Researcher: The target is a bacterial ABM domain-containing protein: MNEFKTENKPFVLIARIHVKPGNVDQYLEIAAKVDAEVENSEPGMLFHNFDADPSDPLSFTWTEVYKNDAALIAHINNPPVQGYVEQHAELGDGFEIEIYGELGEEAIEAVKALGVPFKHFVTTDVGYVRQSITG

The starting antibody Fv, with heavy (H:) and light (L:) chains each numbered sequentially, is: VH: EVQLVQSGAEVKKPGSSVKVSCKASGYSFSIYKISWVRQAPGQGLEWMGEILPILGVTYYAQKFQGRVTITADESTSTAYMELSSLRSEDTAVYYCARAEIMSFLLAYWGQGTLVTVSS VL: NFMLTQPHSVSESPGKTVTISCTRSSGSIRTNSVQWYQQRPGSAPTTVIYRYTNRASGVPDRFSGSIDSSSNSASLTISGLKTEDEADYYCQSADVDRVVIVFGGGTKLTVL

Computed backbone of the complex, before any changes:
């Protein structure tokens, strides 16, 4: 069981986005573009959704489920994703990251190198991942 | 401290190949992209390609597609660039450089490797 | 693909100010960030400015970066010129649709 758990350790990343006033339409365009690029190039991104905050029209959230640490490293080094982050610097004014689950030291180093507010919610070992998701 | 140390200068004949090494230290090698950039004498900087070591994923500039192969060895923290079918115009200094995470900034550079192609 | 065009050379006296332009041939200069590198003879490039305006660690605040959307360019400005600033300067951006790092042709700065 440890081998299976170690090999397949999906985790959730929440990126909280705040968009500058007047930029929402243009932001949705860059979000849709990068979402399509991620779908086409990142088989380790199991879920990738950009959703609006019902109480703040300038607040949005990426909800992401990664297969494992390597999938996260691939995502943050993927050129379309890097281009999206560069455009966020122009159009947005908030980018914060929360990660839920187990994450290795190299992946933590990579996320910290992004230089945005980051909180890691470490697993309590209460939880499960169904085998149909890990393949 | 981050360091990129490259192999020594080489003299090659036209039609041969060269393989330049780039030994990295002072950081987690596998998670940072390494680019290769060359500079012919008196000329500007020219990007050749890159690798992400943990995945082995590479991208090559179209000009070098089919002639360049970039590899990485995680166990020795070393990246390699091999350029085949050498011509005199391939005479240049070849640099490796590490990109920052989530960035196109090439923040750390090797010392450069002069490759001279002559008959 | 796009090109980044820089003046071939610029020169100015110590204590004065120079501006080196970097003009993008197609698409907006704001689409992909611009980096600036300094290269002295016989040495590897070093970072001066990243993401248009941010100084790299250890770079004096007399170095600054800017954008001009009307001319579709980024610029490196060096005030209070010193003889040690004499070097080649390169701008760099990226074409993310083709995964290509793009360098400008370089500018030789001479401090007279």
């Amino acid at each position: 069981m440890n081998e299976f758990k170690t090999e397949n350790k999906p985790f959730v990343l929440i990126a909280r986005i705040h968009v500058k006033p007047g930029n929402v339409d243009q932001y949705l365009e860059i979000a849709a573009k990068v979402d399509a690029e991620v779908e086409n190039s990142e088989p380790g991104m199991l879920f990738h959704n950009f959703d609006a905050d019902p109480s703040d029209p300038l607040s949005f959230t990426w909800t992401e489920v990664y297969k494992n640490d390597a999938a996260l490293i691939a995502h943050i080094n993927n050129p379309p994703v890097q281009g999206y982050v560069e455009q966020h610097a122009e159009l947005g004014d908030g980018f914060e990251i929360e990660i839920y689950g187990e994450l290795g030291e190299e992946a933590i180093e990579a996320v910290k190198a992004l230089g945005v507010p980051f909180k890691h919610f470490v697993t309590t070992d209460v939880g499960y991942v169904r085998q149909s998701i890990t393949g | 401290e981050v360091q990129l140390v490259q192999s020594g200068a080489e003299v090659k004949k036209p039609g041969s190949s060269v393989k330049v090494s780039c030994k990295a230290s002072g950081y987690s090698f596998s998670i940072y992209k390494i680019s290769w950039v060359r500079q012919a004498p008196g000329q500007g900087l020219e990007w050749m390609g890159e690798i992400l070591p943990i995945l082995g994923v590479t991208y090559y500039a179209q000009k070098f597609q089919g002639r360049v192969t970039i590899t990485a060895d995680e166990s020795t923290s070393t990246a390699y660039m091999e350029l085949s079918s050498l011509r005199s115009e391939d005479t240049a200094v070849y640099y490796c450089a590490r990109a920052e995470i989530m960035s196109f900034l090439l923040a750390y550079w090797g010392q450069g490797t002069l490759v001279t192609v002559s008959s | 693909n796009f090109m980044l065009t820089q003046p071939h050379s610029v020169s100015e006296s110590p204590g004065k100010t120079v501006t080196i332009s970097c003009t993008r041939s197609s698409g907006s200069i704001r689409t992909n960030s611009v980096q600036w590198y300094q290269q002295r003879p016989g040495s590897a490039p070093t970072t001066v400015i990243y993401r248009y305006t941010n100084r790299a660690s250890g770079v004096p605040d007399r170095f600054s970066g800017s954008i001009d959307s009307s001319s579709n360019s980024a610029s490196l400005t060096i005030s209070g010129l010193k003889t040690e600033d004499e070097a080649d300067y390169y701008c760099q951006s990226a074409d993310v649709d083709r995964v290509v790092i793009v360098f400008g042709g370089g500018t030789k700065l001479t401090v007279l």

Modeller: All structures and outcomes here are computed predictions, and none has been tested experimentally.

Researcher: Could L:S33G weaken the interaction with the target?

Modeller: Yes, it is predicted to weaken it greatly. In CDR-L1, L:Ser33 rests against target Glu86 and hydrogen-bonds to it through both backbone and side chain. Glycine removes the hydroxyl and may loosen the loop, although the mutant has no reliable pose to confirm that.

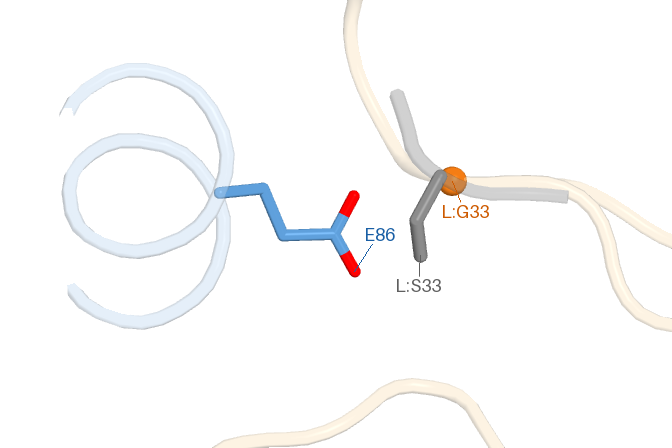
L:S33G is shown with the old side chain in gray, the new residue in orange and target Glu86 in blue. Each close-up shows one of several predicted models, with close polar atoms joined by dashes; the discussion ignores those that don't recur across predictions.

Researcher: Is the H:Y32H/L:V96D mutant worse at binding than the parent sequence?

Modeller: Yes, far worse in the prediction. H:Tyr32 only grazes target Glu109 and Ala113, while L:Val96 in CDR-L3 lies against target Pro79. The mutant cannot be placed with confidence. A charge beside the proline ring may be costly, but either swap could be responsible.

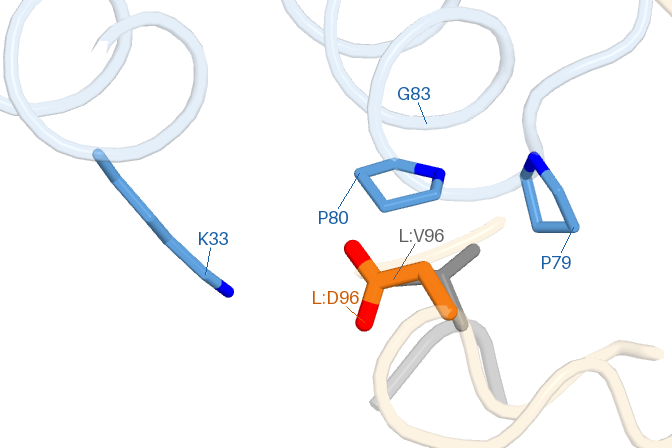
L:V96D is shown with target Lys33, Pro79, Pro80 and Gly83.

Researcher: Does H:M102Q retain, exceed or fall short of the parent's binding?

Modeller: It is predicted to fall far short. In CDR-H3, H:Met102 nestles among target Ile76, Val81, Gln82, Val85 and Leu114. A polar amide probably suits that largely hydrophobic patch poorly, though the mutant's pose is too uncertain to show its contacts.

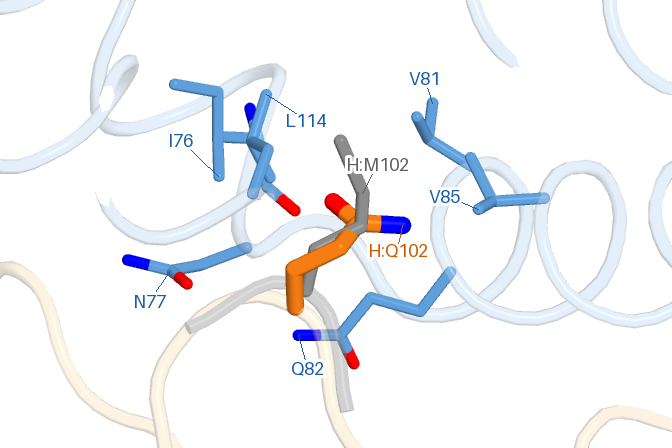
H:M102Q is shown with target Ile76, Val81, Gln82, Val85 and Leu114.

Researcher: Could H:M102G/L:N32H weaken the interaction?

Modeller: Unlikely; it is expected to strengthen it, and this becomes the parent sequence. H:Gly102 gives up methionine's packing, but its backbone hydrogen-bonds to target Asn77 in a shifted pose. H:Ile31 trades target Glu109 and Ala110 for Phe4, H:Lys33 reaches Pro79, H:Ile54 reaches Ala74, and H:Ser28 loses its bond to Glu109. L:His32, like the asparagine, only brushes target Glu86. Glycine may let the loop settle differently, but neither swap is tested alone.

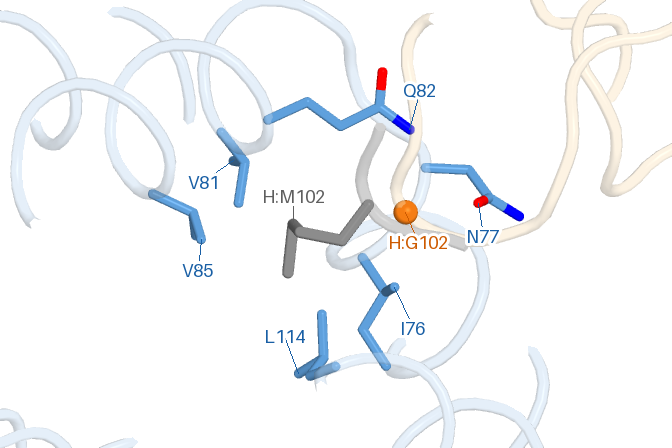
H:M102G is shown with target Ile76, Asn77, Val81, Gln82, Val85 and Leu114.

Researcher: Is H:Y27I worse at binding than this new parent?

Modeller: No, they are predicted to be comparable, and the parent stays. H:Tyr27 in CDR-H1 has no lasting target contact. Isoleucine leans on target Glu3, but a nonpolar touch on a charged residue apparently adds little.

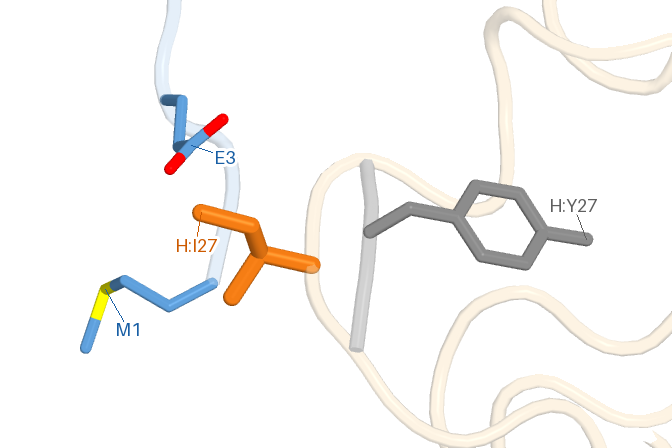
H:Y27I is shown with target Met1 and Glu3.

Researcher: Does H:Y27K/L:R30Y match, beat or trail the parent?

Modeller: It trails in predicted binding. H:Lys27 forms a salt bridge with target Glu3, but L:Tyr30 loses the contact that L:Arg30 makes with target Glu90. Removing a positive charge near that glutamate may cost more than the new bridge returns, though the two effects are not separated.

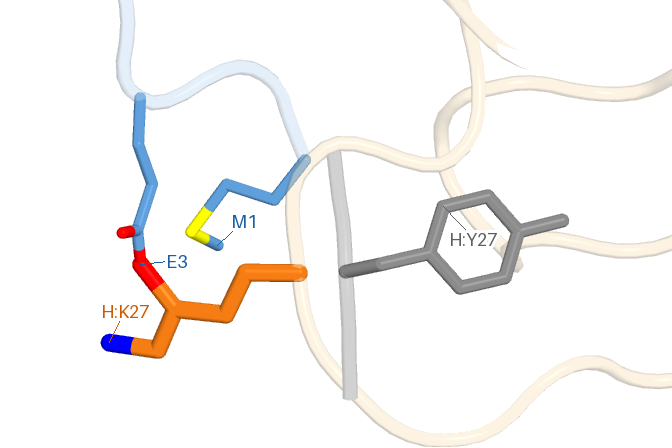
H:Y27K is shown with target Met1 and Glu3.

Researcher: Could H:S30R weaken the interaction?

Modeller: Unlikely; it is predicted to strengthen it greatly, and it is carried forward. H:Ser30 has no steady partner, whereas arginine lies along target Glu106 and forms a salt bridge. Its length and positive charge seem well matched to this acidic helix. The pose shifts again: H:Ser28 and H:Ile31 regain target Glu109, while the recently acquired contacts with target Phe4, Pro79 and Ala74 go.

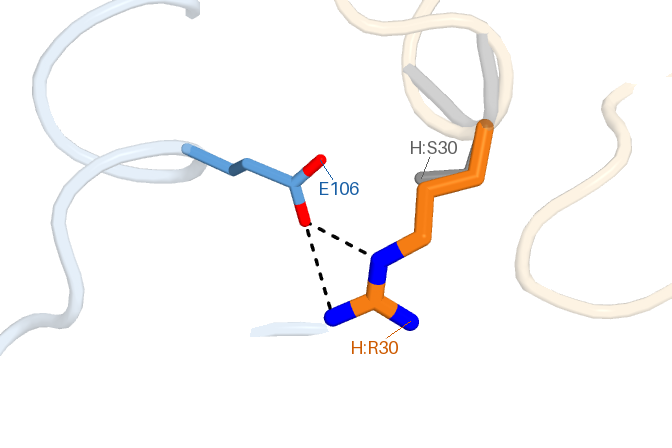
H:S30R is shown with target Glu106, with the old binder laid onto the new pose.

Researcher: Is H:E50R worse at binding than the updated parent sequence?

Modeller: Yes, much worse as modelled. H:Glu50 in CDR-H2 scarcely reaches target Pro79. Arginine presses against that proline and hydrogen-bonds to the backbone of target Asn77, but H:Lys33 loses its own bond to that backbone, and H:Leu52 leaves target Ile73. The arginine probably competes with the lysine, crowding two positive charges together.

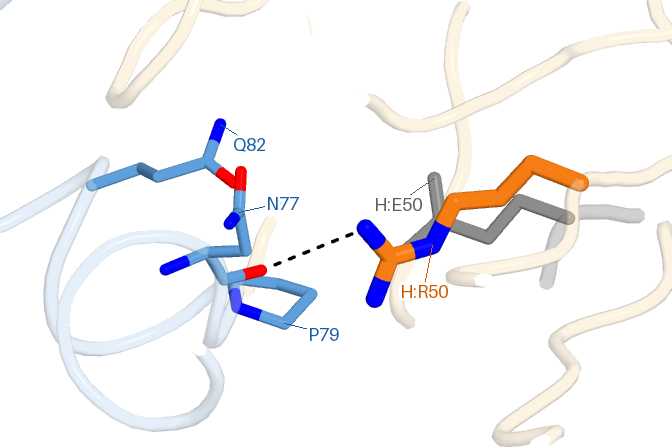
H:E50R is shown with target Asn77, Pro79 and Gln82.

Researcher: Does H:R30Y/L:S33K retain, exceed or fall short of the parent's binding?

Modeller: Its computed binding falls far short. H:Tyr30 has no stable contact to replace the salt bridge with target Glu106, and L:Lys33 merely skims target Glu86, losing both of serine's hydrogen bonds. The pose also moves. An opposite charge seems no substitute for serine's close fit, although both swaps may contribute.

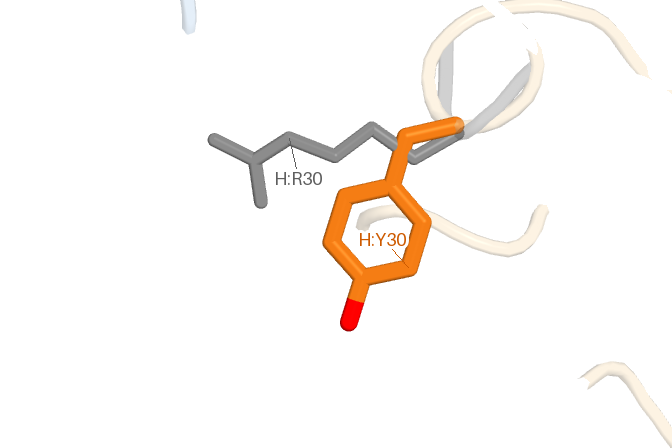
H:R30Y is shown with the old binder laid onto the new pose and no target residue near enough to draw.

Researcher: Could H:R30A/L:R51Y weaken the interaction?

Modeller: Yes, a large loss is predicted. Alanine cannot bridge to target Glu106, and H:Ser28 and H:Ile31 let go of target Glu109 as the pose shifts. In CDR-L2, L:Arg51 grazes target Glu86 and Ala89, and tyrosine grazes only Ala89. The loss of H:Arg30 is a plausible cause, given its benefit as a single swap, but the light-chain change may matter too.

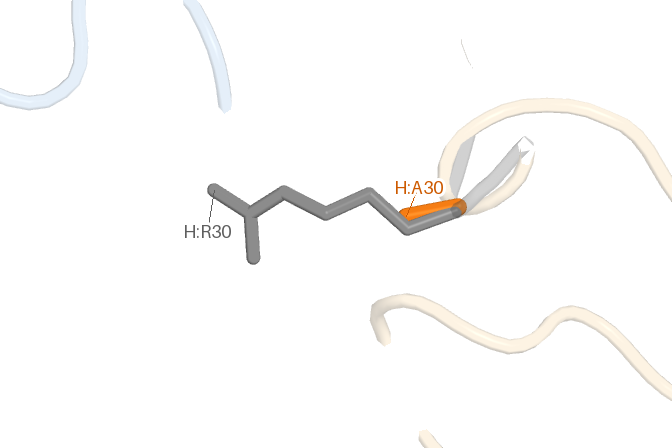
H:R30A is shown with the old binder overlaid on the new pose and no target residue within drawing range.

Researcher: Is H:I31V/H:K33D worse at binding than the parent?

Modeller: Yes, it is expected to be far worse. H:Val31 keeps isoleucine's contacts with target Ile73, Asn77 and Glu106 but loses Glu109. H:Lys33 hydrogen-bonds to target Gln82 and the Asn77 backbone, while aspartate hardly reaches either. Being short and negative, it cannot donate those bonds, which may be the larger part of the combined loss.

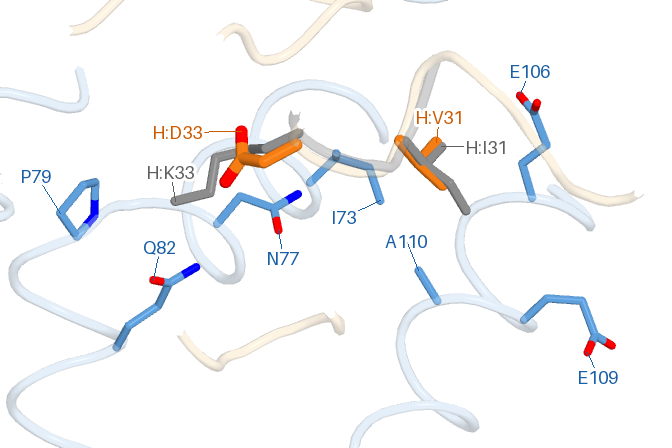
H:I31V/H:K33D is shown with target Ile73, Asn77, Gln82, Glu106 and Glu109.

Researcher: Does H:F104I match, beat or trail the parent?

Modeller: It is predicted to trail it. H:Phe104 in CDR-H3 spans target Pro79, Gln82 and Glu86, whereas isoleucine only brushes Gln82. Hydrogen bonds from H:Lys33, H:Tyr59 and L:His32 disappear too, suggesting that the broad ring helps seat its neighbours.

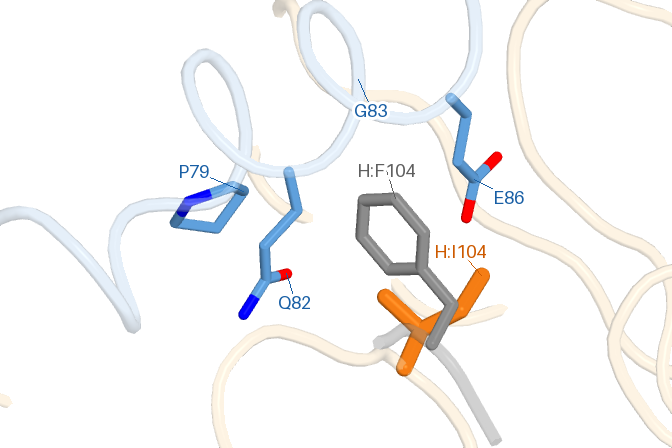
H:F104I is shown with target Pro79, Gln82, Gly83 and Glu86.

Researcher: Could H:G102Y/H:S103Y weaken the interaction?

Modeller: Yes, severely, according to the prediction. Both small residues touch the target only lightly in this parent. H:Tyr102 settles against target Ala113 and Leu114, H:Tyr103 just reaches target Glu86, and H:Ile101 exchanges target Ala113 for Ile76. Other packing is gained, so the contacts do not explain the drop. Two bulky rings may strain the loop.

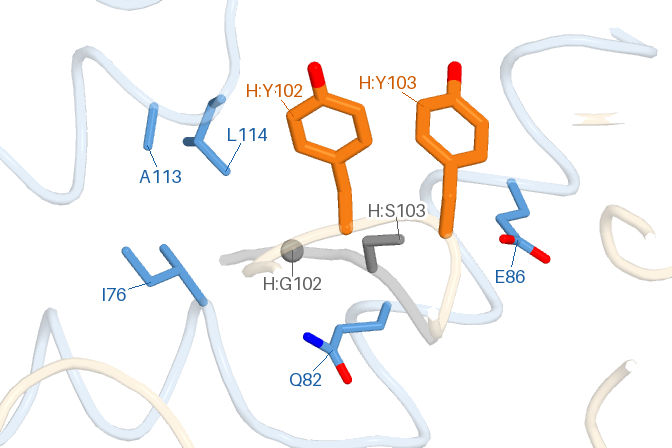
H:G102Y/H:S103Y is shown with target Ile76, Gln82, Glu86, Ala113 and Leu114.

Researcher: Is H:L55I/L:H32K worse at binding than the parent sequence?

Modeller: No, they are comparable as modelled, so the parent stays. The heavy-chain swap moves a hydrophobic contact from target Ala70 to Ala74. In this parent L:His32 touches target Gly83 and hydrogen-bonds to Glu86, while lysine only grazes Glu86. Gains elsewhere, including a backbone bond from H:Ser103 to target Gln82, may offset the losses.

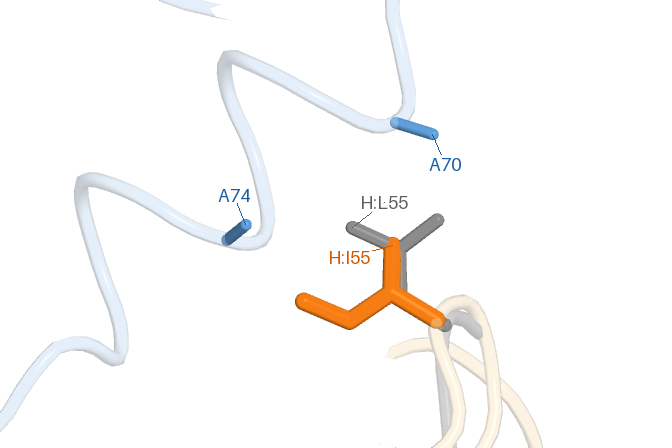
H:L55I is shown with target Ala70 and Ala74.

Researcher: Does H:S28N/L:V96F retain, exceed or fall short of the parent's binding?

Modeller: It falls short in the prediction. H:Asn28 hydrogen-bonds to target Glu106 instead of serine's partner, Glu109. L:Val96 sits on target Pro79 and Pro80, whereas phenylalanine sits on Pro80 and Gly83, and L:His32 loses its contact with that glycine. Either larger side chain could be disturbing a close fit.

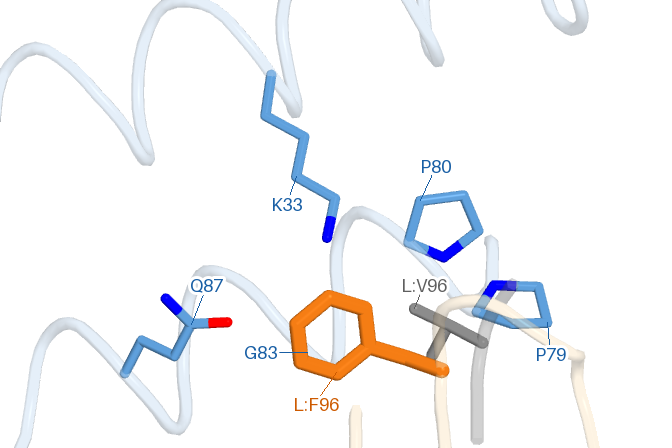
L:V96F is shown with target Lys33, Pro79, Pro80, Gly83 and Gln87.

Researcher: Could H:L55D/L:V96S weaken the interaction?

Modeller: Unlikely; it is predicted to strengthen it, and both swaps are kept. H:Asp55 gives up leucine's packing on target Ala70 and only skims Ala74. L:Ser96 touches target Pro79 and Pro80 more lightly than valine, and hydrogen bonds from H:Tyr59 and L:His32 are lost. These contacts do not account for the gain. Polar residues may be more comfortable at partly exposed positions, but neither swap is isolated.

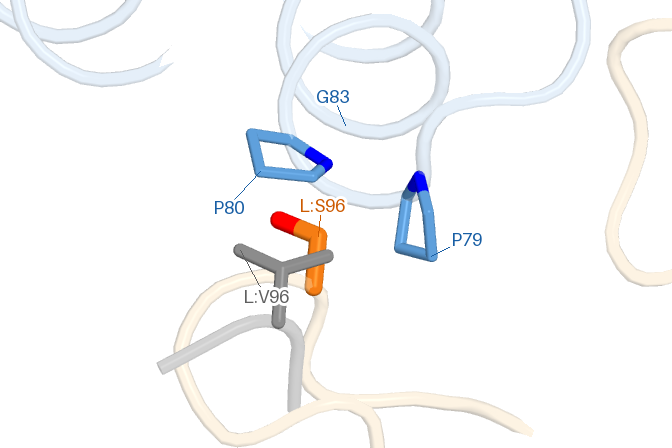
L:V96S is shown with target Pro79, Pro80 and Gly83.

Researcher: Which sequence ranks best overall?

Modeller: The one carrying H:S30R/H:L55D/H:M102G/L:N32H/L:V96S, which has a confidently modelled interface and far better predicted binding than the start: VH: EVQLVQSGAEVKKPGSSVKVSCKASGYSFRIYKISWVRQAPGQGLEWMGEILPIDGVTYYAQKFQGRVTITADESTSTAYMELSSLRSEDTAVYYCARAEIGSFLLAYWGQGTLVTVSS VL: NFMLTQPHSVSESPGKTVTISCTRSSGSIRTHSVQWYQQRPGSAPTTVIYRYTNRASGVPDRFSGSIDSSSNSASLTISGLKTEDEADYYCQSADSDRVVIVFGGGTKLTVL

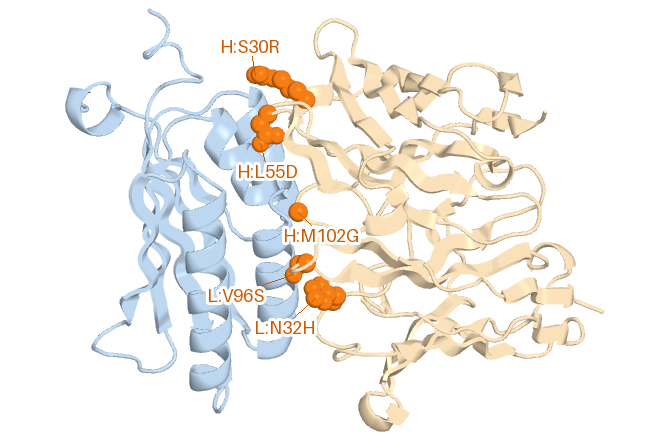
The whole final complex is shown with the target pale blue, the binder pale orange and the side chains that differ from the start as orange spheres.

Researcher: What does this target want from a binder?

Modeller: The predictions favor well-placed partners for its glutamates: H:Arg30 for target Glu106, L:Arg30 for Glu90, and hydroxyl side chains at L:Ser33 for Glu86 and at H:Ser28 and H:Tyr32 for Glu109. In the centre they favor a long hydrogen-bond donor, H:Lys33, for target Asn77 and Gln82, beside an aromatic H:Phe104. Nonpolar packing comes from H:Ile31 and H:Ile54 on target Ile73, H:Ile101 on Ala110 and Ala113, and H:Tyr59 and L:Val99 on Pro79, while L:Asp97 pairs with target Lys33.

On the evidence of paired swaps, they also favor glycine at H:102 and small polar residues at H:55 and L:96. They disfavor removing the partners of target Glu86 or Glu106, placing an arginine beside H:Lys33, and putting glutamine at H:102 or tyrosines at both H:102 and H:103. Extra contacts alone do not ensure better predicted binding, especially when they displace existing hydrogen bonds.